# Editing a nanobody against a RelE/ParE family toxin

The target is a type II toxin-antitoxin system RelE/ParE family toxin from the DPANN group.

Target sequence: MSYQLKWSNLALESLEKLPFEIAERILKKLDQVKENPKHFIEGLVGLDFKKVRVGDYRVLVDLLENEKIIAIRDLGHRKNIYKKYKTD

Starting nanobody, numbered sequentially along the chain: QVQLVETGGGLVQPGGSLRLSCAASGFSVNVLAMGWARQVPGKGLEWVSYIRATGGTYYQDSVKGRFTISRDNAKSTVYLQMNSLKPEDTAVYYCATVRNPRGGRPQFASWGQGTQVTVSS

The predicted pose of the binder on its target:
């Protein structure tokens, strides 16, 4: 059974800032992830949310297995995206 | 591959109304900013309106109050309701994706083929 994507406003704002070709690649990857989330979704050390890799970009997600929802928290370039979430 | 198809253009008298539709395939219209631009005869391309994925709507001053952009996520379609049409609204209208909106002047990216709107007596 395919998962549903649920986008935060922050993630939508991040997506619309990207060059269209990159945004399209991210959307295509997420279509694959919906069908096989455990194959693509990776954990993060010290954080309770997870990631999907798309080239040099990262999509930060929560995997809600009971609801069959992938909640998209944020996305951005791997060099920058984690700066918001470093609390240690 | 994203594809956008505009419909709903035609000939209308001044003061009349038209609703343009932009059917999108390859993505949901609710995850990207979408908008309308127009090619006026003898002039360059100018932006008309856009709607952000987060829901905000924006209009060029010359159409504000007369045009309304909206979307139907279930149909993957963006609309432009055009009321109180004037001869200067005559143009080919294009639907497009919008990148990096900056408070009213959008950057358009992927485009449709366009639909002709003619406002004439």
């Amino acid at each position: 059974m395919s998962y549903q994507l649920k986008w935060s406003n922050l993630a939508l704002e991040s997506l619309e800032k990207l060059p269209f070709e990159i945004a399209e690649r991210i959307l295509k990857k997420l279509d694959q992830v919906k069908e096989n989330p455990k194959h693509f979704i990776e954990g993060l050390v010290g954080l309770d949310f997870k990631k999907v890799r798309v080239g040099d970009y990262r999509v930060l997600v929560d995997l809600l297995e009971n609801e069959k929802i992938i909640a998209i928290r944020d996305l951005g370039h791997r060099k920058n995206i984690y700066k918001k979430y470093k609390t240690d | 591959q994203v594809q956008l198809v505009e419909t709903g253009g035609g000939l209308v008298q001044p003061g009349g109304s038209l609703r343009l539709s932009c059917a999108a395939s390859g993505f949901s219209v609710n995850v990207l900013a979408m908008g309308w631009a127009r090619q006026v005869p003898g002039k360059g391309l100018e932006w008309v309106s856009y709607i952000r994925a987060t829901g905000g709507t924006y209009y060029q001053d010359s159409v504000k109050g007369r045009f309304t952009i909206s979307r139907d996520n279930a149909k993957s379609t963006v609309y432009l309701q055009m009321n109180s049409l004037k001869p200067e609204d005559t143009a080919v209208y294009y639907c497009a994706t919008v990148r990096n909106p900056r408070g009213g002047r959008p950057q358009f990216a992927s485009w449709g083929q366009g639909t002709q709107v003619t406002v004439s007596s």

All structures and outcomes here are computed predictions, not laboratory measurements.

## Step 1: L32G

L32G, in the binder's CDR1, is predicted to be very harmful. Leu32 rests against the target's Leu15, Phe20 and Leu27, a hydrophobic patch on its helices. Glycine has no side chain to cover this patch, which probably explains why the variant finds no reliable binding position. The starting design remains the incumbent, the best design so far.

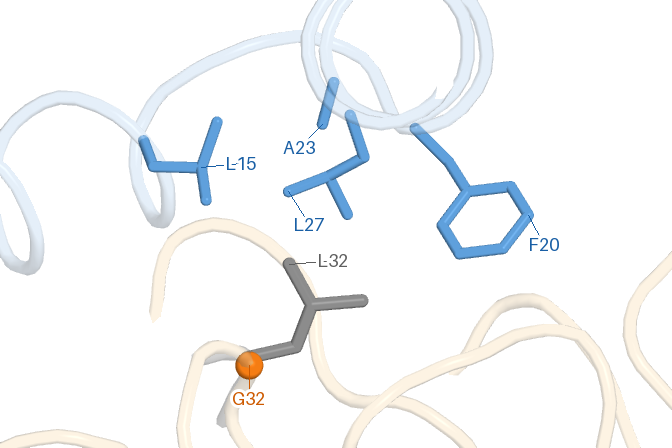
L32G beside target Leu15, Phe20 and Leu27, with the old side chain in gray, the new one in orange and target residues in blue. These views use one predicted model apiece and draw its polar contacts as dashes; a bond that most other predictions lack is treated as absent in the text.

## Step 2: L32Y

L32Y gives a poorer predicted binder. Tyrosine keeps target Phe20 and Leu27 but misses Leu15. Elsewhere, binder Val2 loses its contact with target Phe20 and its backbone hydrogen bond to Glu24, and binder Asn100 loses its backbone bond to target Glu16. The larger, rigid ring may shift the binder out of place, so leucine stays.

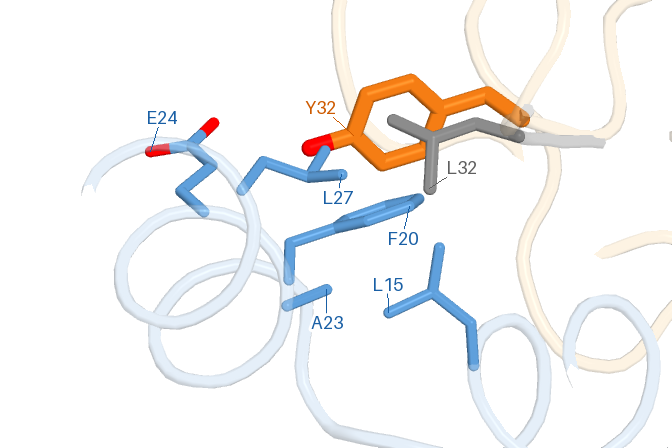
L32Y with target Leu15, Phe20, Glu24 and Leu27.

## Step 3: F27I, V31A, R99G and P101A

Together, F27I and V31A in CDR1 and R99G and P101A in CDR3 are a predicted gain. Binder Phe27 only grazes target Leu27, whereas Ile27 lies against Glu24 and Lys28, whose carbon stems can accommodate a nonpolar neighbor.

The other edits shrink side chains. Binder Ala31 keeps target Trp7 but gives up Leu12 and Leu27. Gly99 loses arginine's contacts with the target's loop residues Leu18 and Pro19, while Ala101 meets Glu16 as proline did. Binder Leu32 also loses target Leu15. The gain cannot be assigned to any one edit, and all four enter the new incumbent.

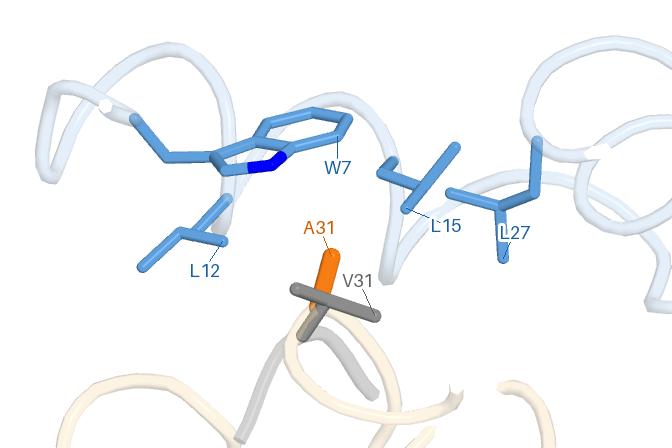
V31A with target Trp7, Leu12, Leu15 and Leu27.

## Step 4: A53F, T97F, N100F and S110Y

Combining A53F in CDR2 with T97F, N100F and S110Y in CDR3 ranks far worse. Locally, the rings add contacts. Binder Phe53 extends from target Leu12 to Glu13 and Glu16, Phe97 stays on Phe20, and Phe100 adds packing to its backbone bond with Glu16. Tyr110 exchanges serine's faint contact with Phe20 for packing and a hydrogen bond at Glu24.

Binder Leu32 regains target Leu15, but Val2 loses its bond to Glu24, Ile27 leaves Lys28 and Thr54 leaves Leu12. The combined bulk may unsettle the fit, although no single edit can be blamed. The set is discarded.

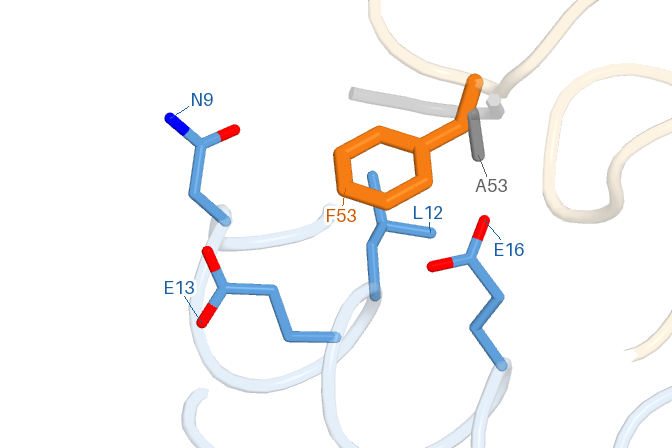
A53F with target Asn9, Leu12, Glu13 and Glu16.

## Step 5: S28N

S28N, in CDR1, is predicted to be helpful. Both serine and asparagine only brush target Leu27 and Asp31, so their own contacts do not explain the gain. Neighboring binder Ile27 now reaches target Phe20, suggesting a small adjustment of the loop. Asn28 joins the incumbent.

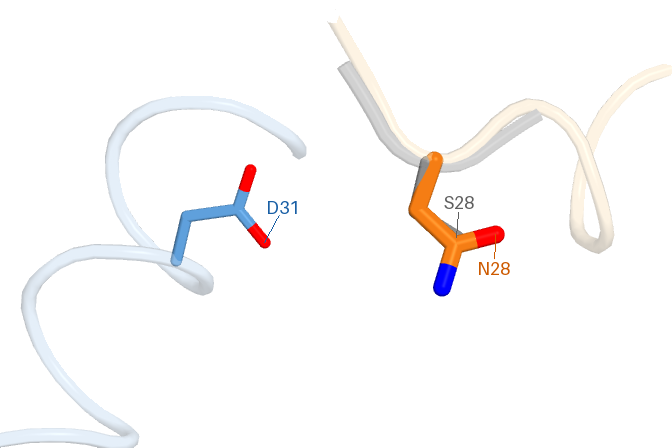
S28N near target Asp31.

## Step 6: N28W

N28W is a large predicted loss. Despite its size, tryptophan makes only the same marginal contacts with target Leu27 and Asp31. Binder Arg102 gains target Lys17, but Ile27 loses Phe20 and Glu24, and Asn100 loses the backbone bond it makes to Leu18 in the incumbent. The bulky ring appears to disturb the interface without adding useful packing. Asparagine stays.

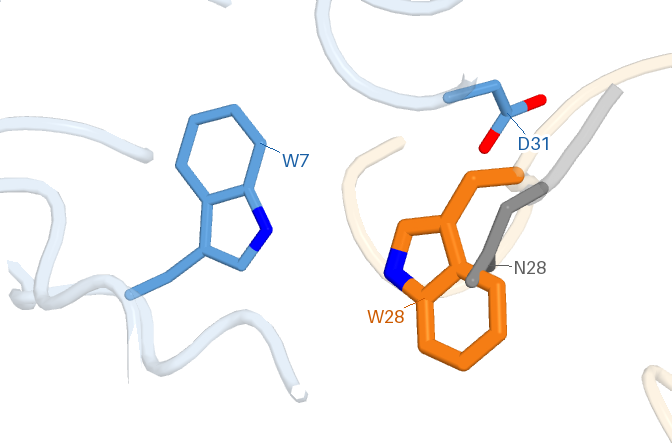
N28W with target Trp7 and Asp31.

## Step 7: L32S

L32S is predicted to destabilize the complex severely. The incumbent's Leu32 covers target Phe20 and Leu27, and with serine no dependable docking arrangement emerges. A short, polar side chain seems as unable as glycine to fill this hydrophobic site, and the edit is dropped.

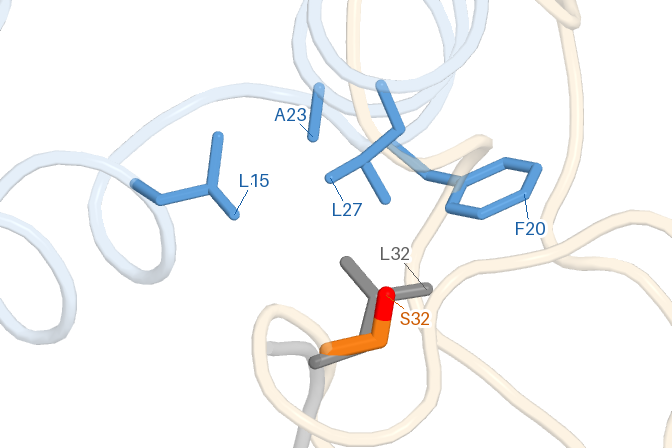
L32S laid onto the earlier design's pose, with target Leu15, Phe20, Ala23 and Leu27.

## Step 8: I27T, L32F, A53L and G99W

I27T, L32F, A53L and G99W together yield a much poorer predicted binder, with no trustworthy placement on the target. In the incumbent, Ile27 meets target Phe20, Glu24 and Lys28, Leu32 meets Phe20 and Leu27, and Ala53 meets Leu12, while Gly99 skims Glu16, Leu18 and Phe20. One of these positions becomes more polar and three grow larger. Crowding is plausible, but the causes cannot be separated, and none of the edits is kept.

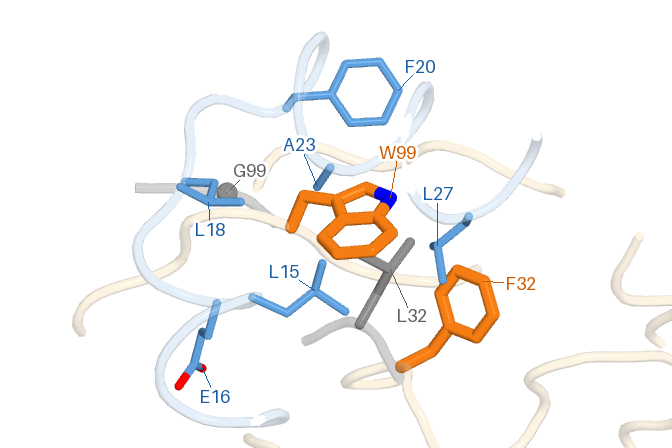
G99W and L32F with target Leu15, Glu16, Leu18, Phe20 and Leu27.

## Step 9: A109S

A109S, in CDR3, ranks worse. Serine touches target Phe20 just as alanine does, but binder Ile27 and Leu32 both lose that ring. A hydroxyl group may be a poor fit within the nonpolar cluster around Phe20. The incumbent keeps alanine.

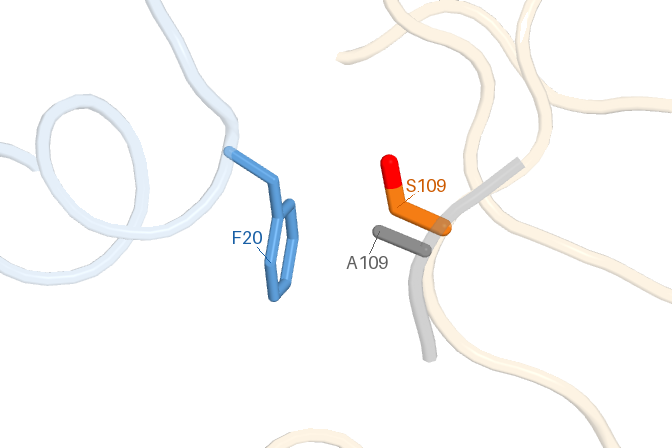
A109S beside target Phe20.

## Step 10: N28M

N28M is predicted to be harmful. Where asparagine hardly reaches the target, methionine lies against its Leu5, Leu27, Leu30 and Asp31. However, binder Ile27 loses target Phe20 and Asn100 loses its backbone bond to Leu18, as also happens with tryptophan. Extra packing at position 28 apparently fails to repay the disturbance elsewhere, so Asn28 remains.

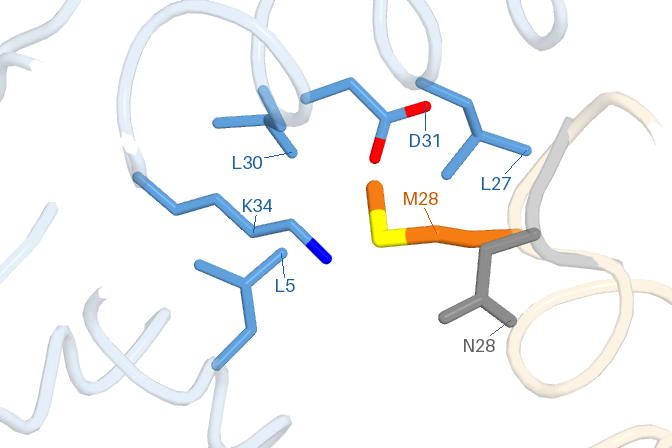
N28M with target Leu5, Leu27, Leu30 and Asp31.

## Step 11: I27F

Restoring the starting residue with I27F ranks far worse. Phenylalanine keeps target Glu24 and Lys28 but trades Phe20 for Leu27, and binder Asn100 loses its backbone bond to target Leu18. The compact, branched isoleucine seems to suit this helix surface better than a flat ring, and it is retained. This supports a contribution from F27I in step 3, although the surrounding sequence now differs.

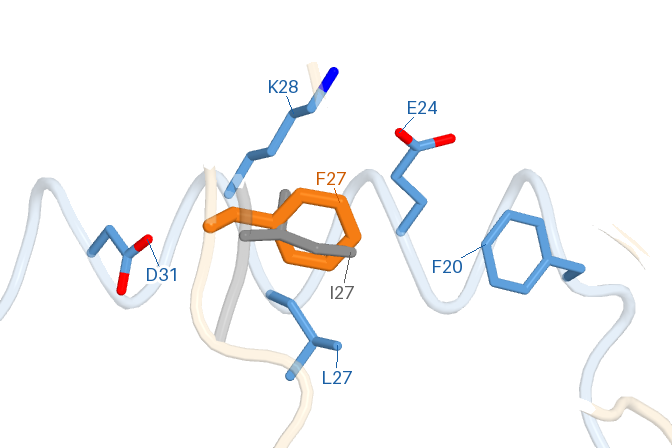
I27F with target Phe20, Glu24, Leu27 and Lys28.

## Step 12: I27F, G99R, R102G and Q107R

I27F combined with the CDR3 edits G99R, R102G and Q107R is a large predicted loss. Binder Phe27 adds target Leu27 to isoleucine's partners. Unlike glycine, Arg99 hydrogen-bonds to the backbone of target Leu18 and rests on Pro19. Positions 102 and 107 have no lasting target contact before or after.

Meanwhile, binder Leu32 loses target Phe20 and Asn100 loses its bond to Leu18. Since I27F alone is already strongly unfavorable, the result says little about the other edits. The incumbent stands.

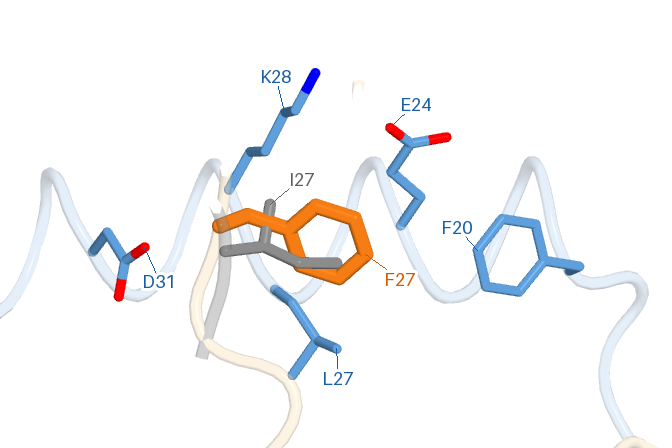
I27F, within the combined variant, with target Phe20, Glu24, Leu27 and Lys28.

## Step 13: N100F

N100F on its own is predicted to stabilize the complex. Binder Asn100 touches target Lys17 and forms a backbone-to-backbone hydrogen bond with Leu18. Phe100 makes its backbone bond with Glu16 instead and packs against that residue too. Binder Ala101 gains target Pro19, and Leu32 regains Leu15 while losing Phe20.

The ring may help seat CDR3 by covering the nonpolar part of the glutamate. The same edit belongs to the unfavorable set in step 4, so a poor combination can conceal a useful member. Phe100 enters the incumbent.

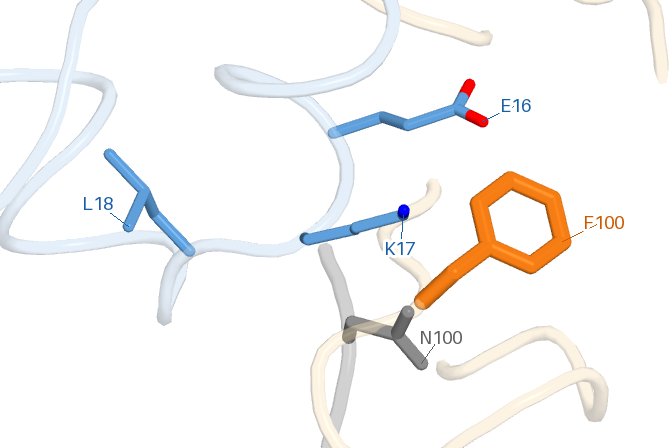
N100F with target Glu16, Lys17 and Leu18.

## Step 14: R52N

R52N, in CDR2, is predicted to be very harmful, leaving no credible model of the complex. Binder Arg52 forms a salt bridge with target Glu16. Asparagine is shorter and uncharged, so the result suggests that this charge pair anchors the interface. Arginine stays.

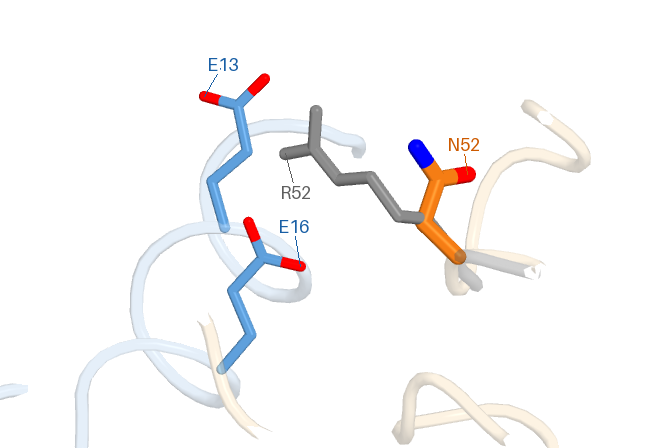
R52N laid onto the earlier design's pose, with target Glu13 and Glu16.

## Step 15: F100H

F100H makes a much poorer predicted binder. Histidine touches target Lys17 and gives up both the packing and the backbone bond at Glu16. Binder Arg52 gains packing on target Glu16, but Val2 loses Phe20 and its bond to Glu24, and Leu32 loses Leu15. A smaller, more polar ring apparently cannot hold the loop as phenylalanine does, and the incumbent is unchanged.

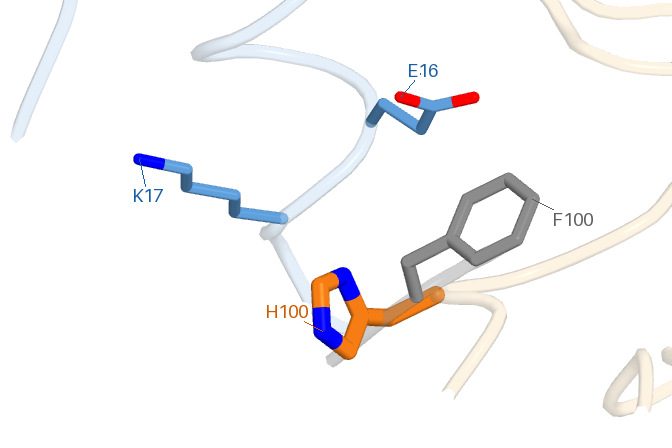
F100H with target Glu16 and Lys17.

## Step 16: I27K

I27K ranks worse. Lysine could in principle pair with target Glu24, but it abandons isoleucine's contacts with Glu24 and Lys28 and only grazes Leu27. Binder Val2 again loses target Phe20 and Glu24, and Leu32 loses Leu15. The site seems to reward compact nonpolar packing over a flexible positive charge, so isoleucine is kept.

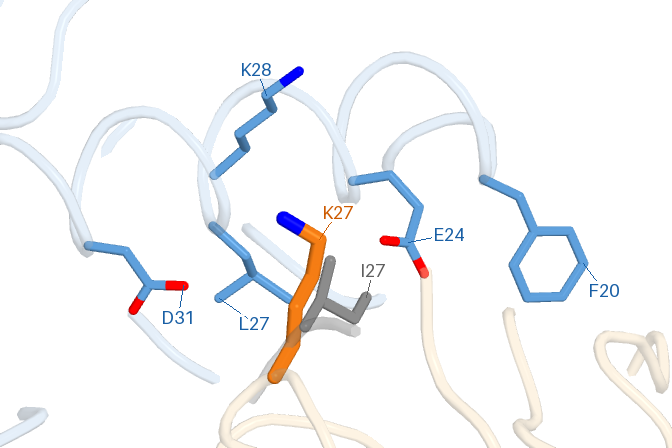
I27K with target Phe20, Glu24, Leu27 and Lys28.

## Step 17: A101Y

A101Y is predicted to destabilize the complex greatly. Binder Ala101 sits against target Pro19, whereas tyrosine packs against Glu16 and hydrogen-bonds to it. The new bond comes with the loss of binder Val2's contacts with target Phe20 and Glu24, and of Leu32's with Leu15. Accommodating the ring probably shifts the whole binder, and the edit is rejected.

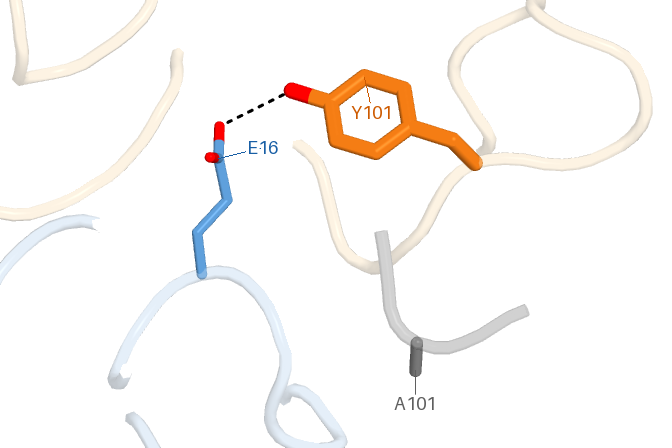
A101Y near target Glu16, with the old binder laid onto the new pose.

## The final design

The best design overall is the incumbent from step 13, carrying F27I, S28N, V31A, R99G, N100F and P101A. It ranks far better than the start, and its interface is predicted with confidence.

Final sequence: QVQLVETGGGLVQPGGSLRLSCAASGINVNALAMGWARQVPGKGLEWVSYIRATGGTYYQDSVKGRFTISRDNAKSTVYLQMNSLKPEDTAVYYCATVGFARGGRPQFASWGQGTQVTVSS

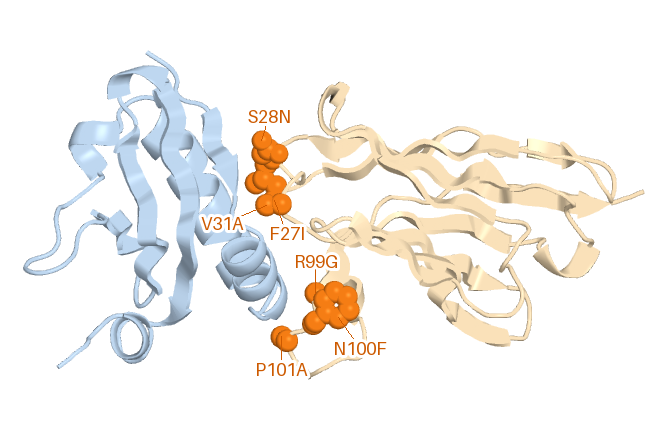
The final complex, with the target in pale blue, the binder in pale orange and side chains that differ from the start as orange spheres.

## What this target wants from a binder

The predictions favor a medium-sized aliphatic side chain, leucine, at binder position 32 to cover target Leu15 and Leu27. At target Glu16, they favor a long, positive Arg52 for the salt bridge and a nonpolar aromatic Phe100, which packs there while its backbone makes a hydrogen bond. Against target Glu24 and Lys28, branched Ile27 fares better than phenylalanine or lysine.

Smaller residues complete the modelled interface. Binder Val2, Thr97, Ala109 and Ser110 surround target Phe20, and the backbone of Val2 also bonds to Glu24. Binder Ala31 meets target Trp7, Ala53 and Thr54 meet Leu12, and Ala101 meets Pro19. Of these, only Ala101 and Ala109 are tested singly, and both are preferred to their replacements. At position 28, modest, polar asparagine ranks best of the residues tried.

The predictions argue against shrinking Leu32 or making it aromatic, replacing Arg52 with a short neutral residue, adding polarity at 100 or 109, and adding bulk at 28 or 101. A new contact is a poor guide by itself, since several variants gain one, lose established contacts elsewhere and rank worse.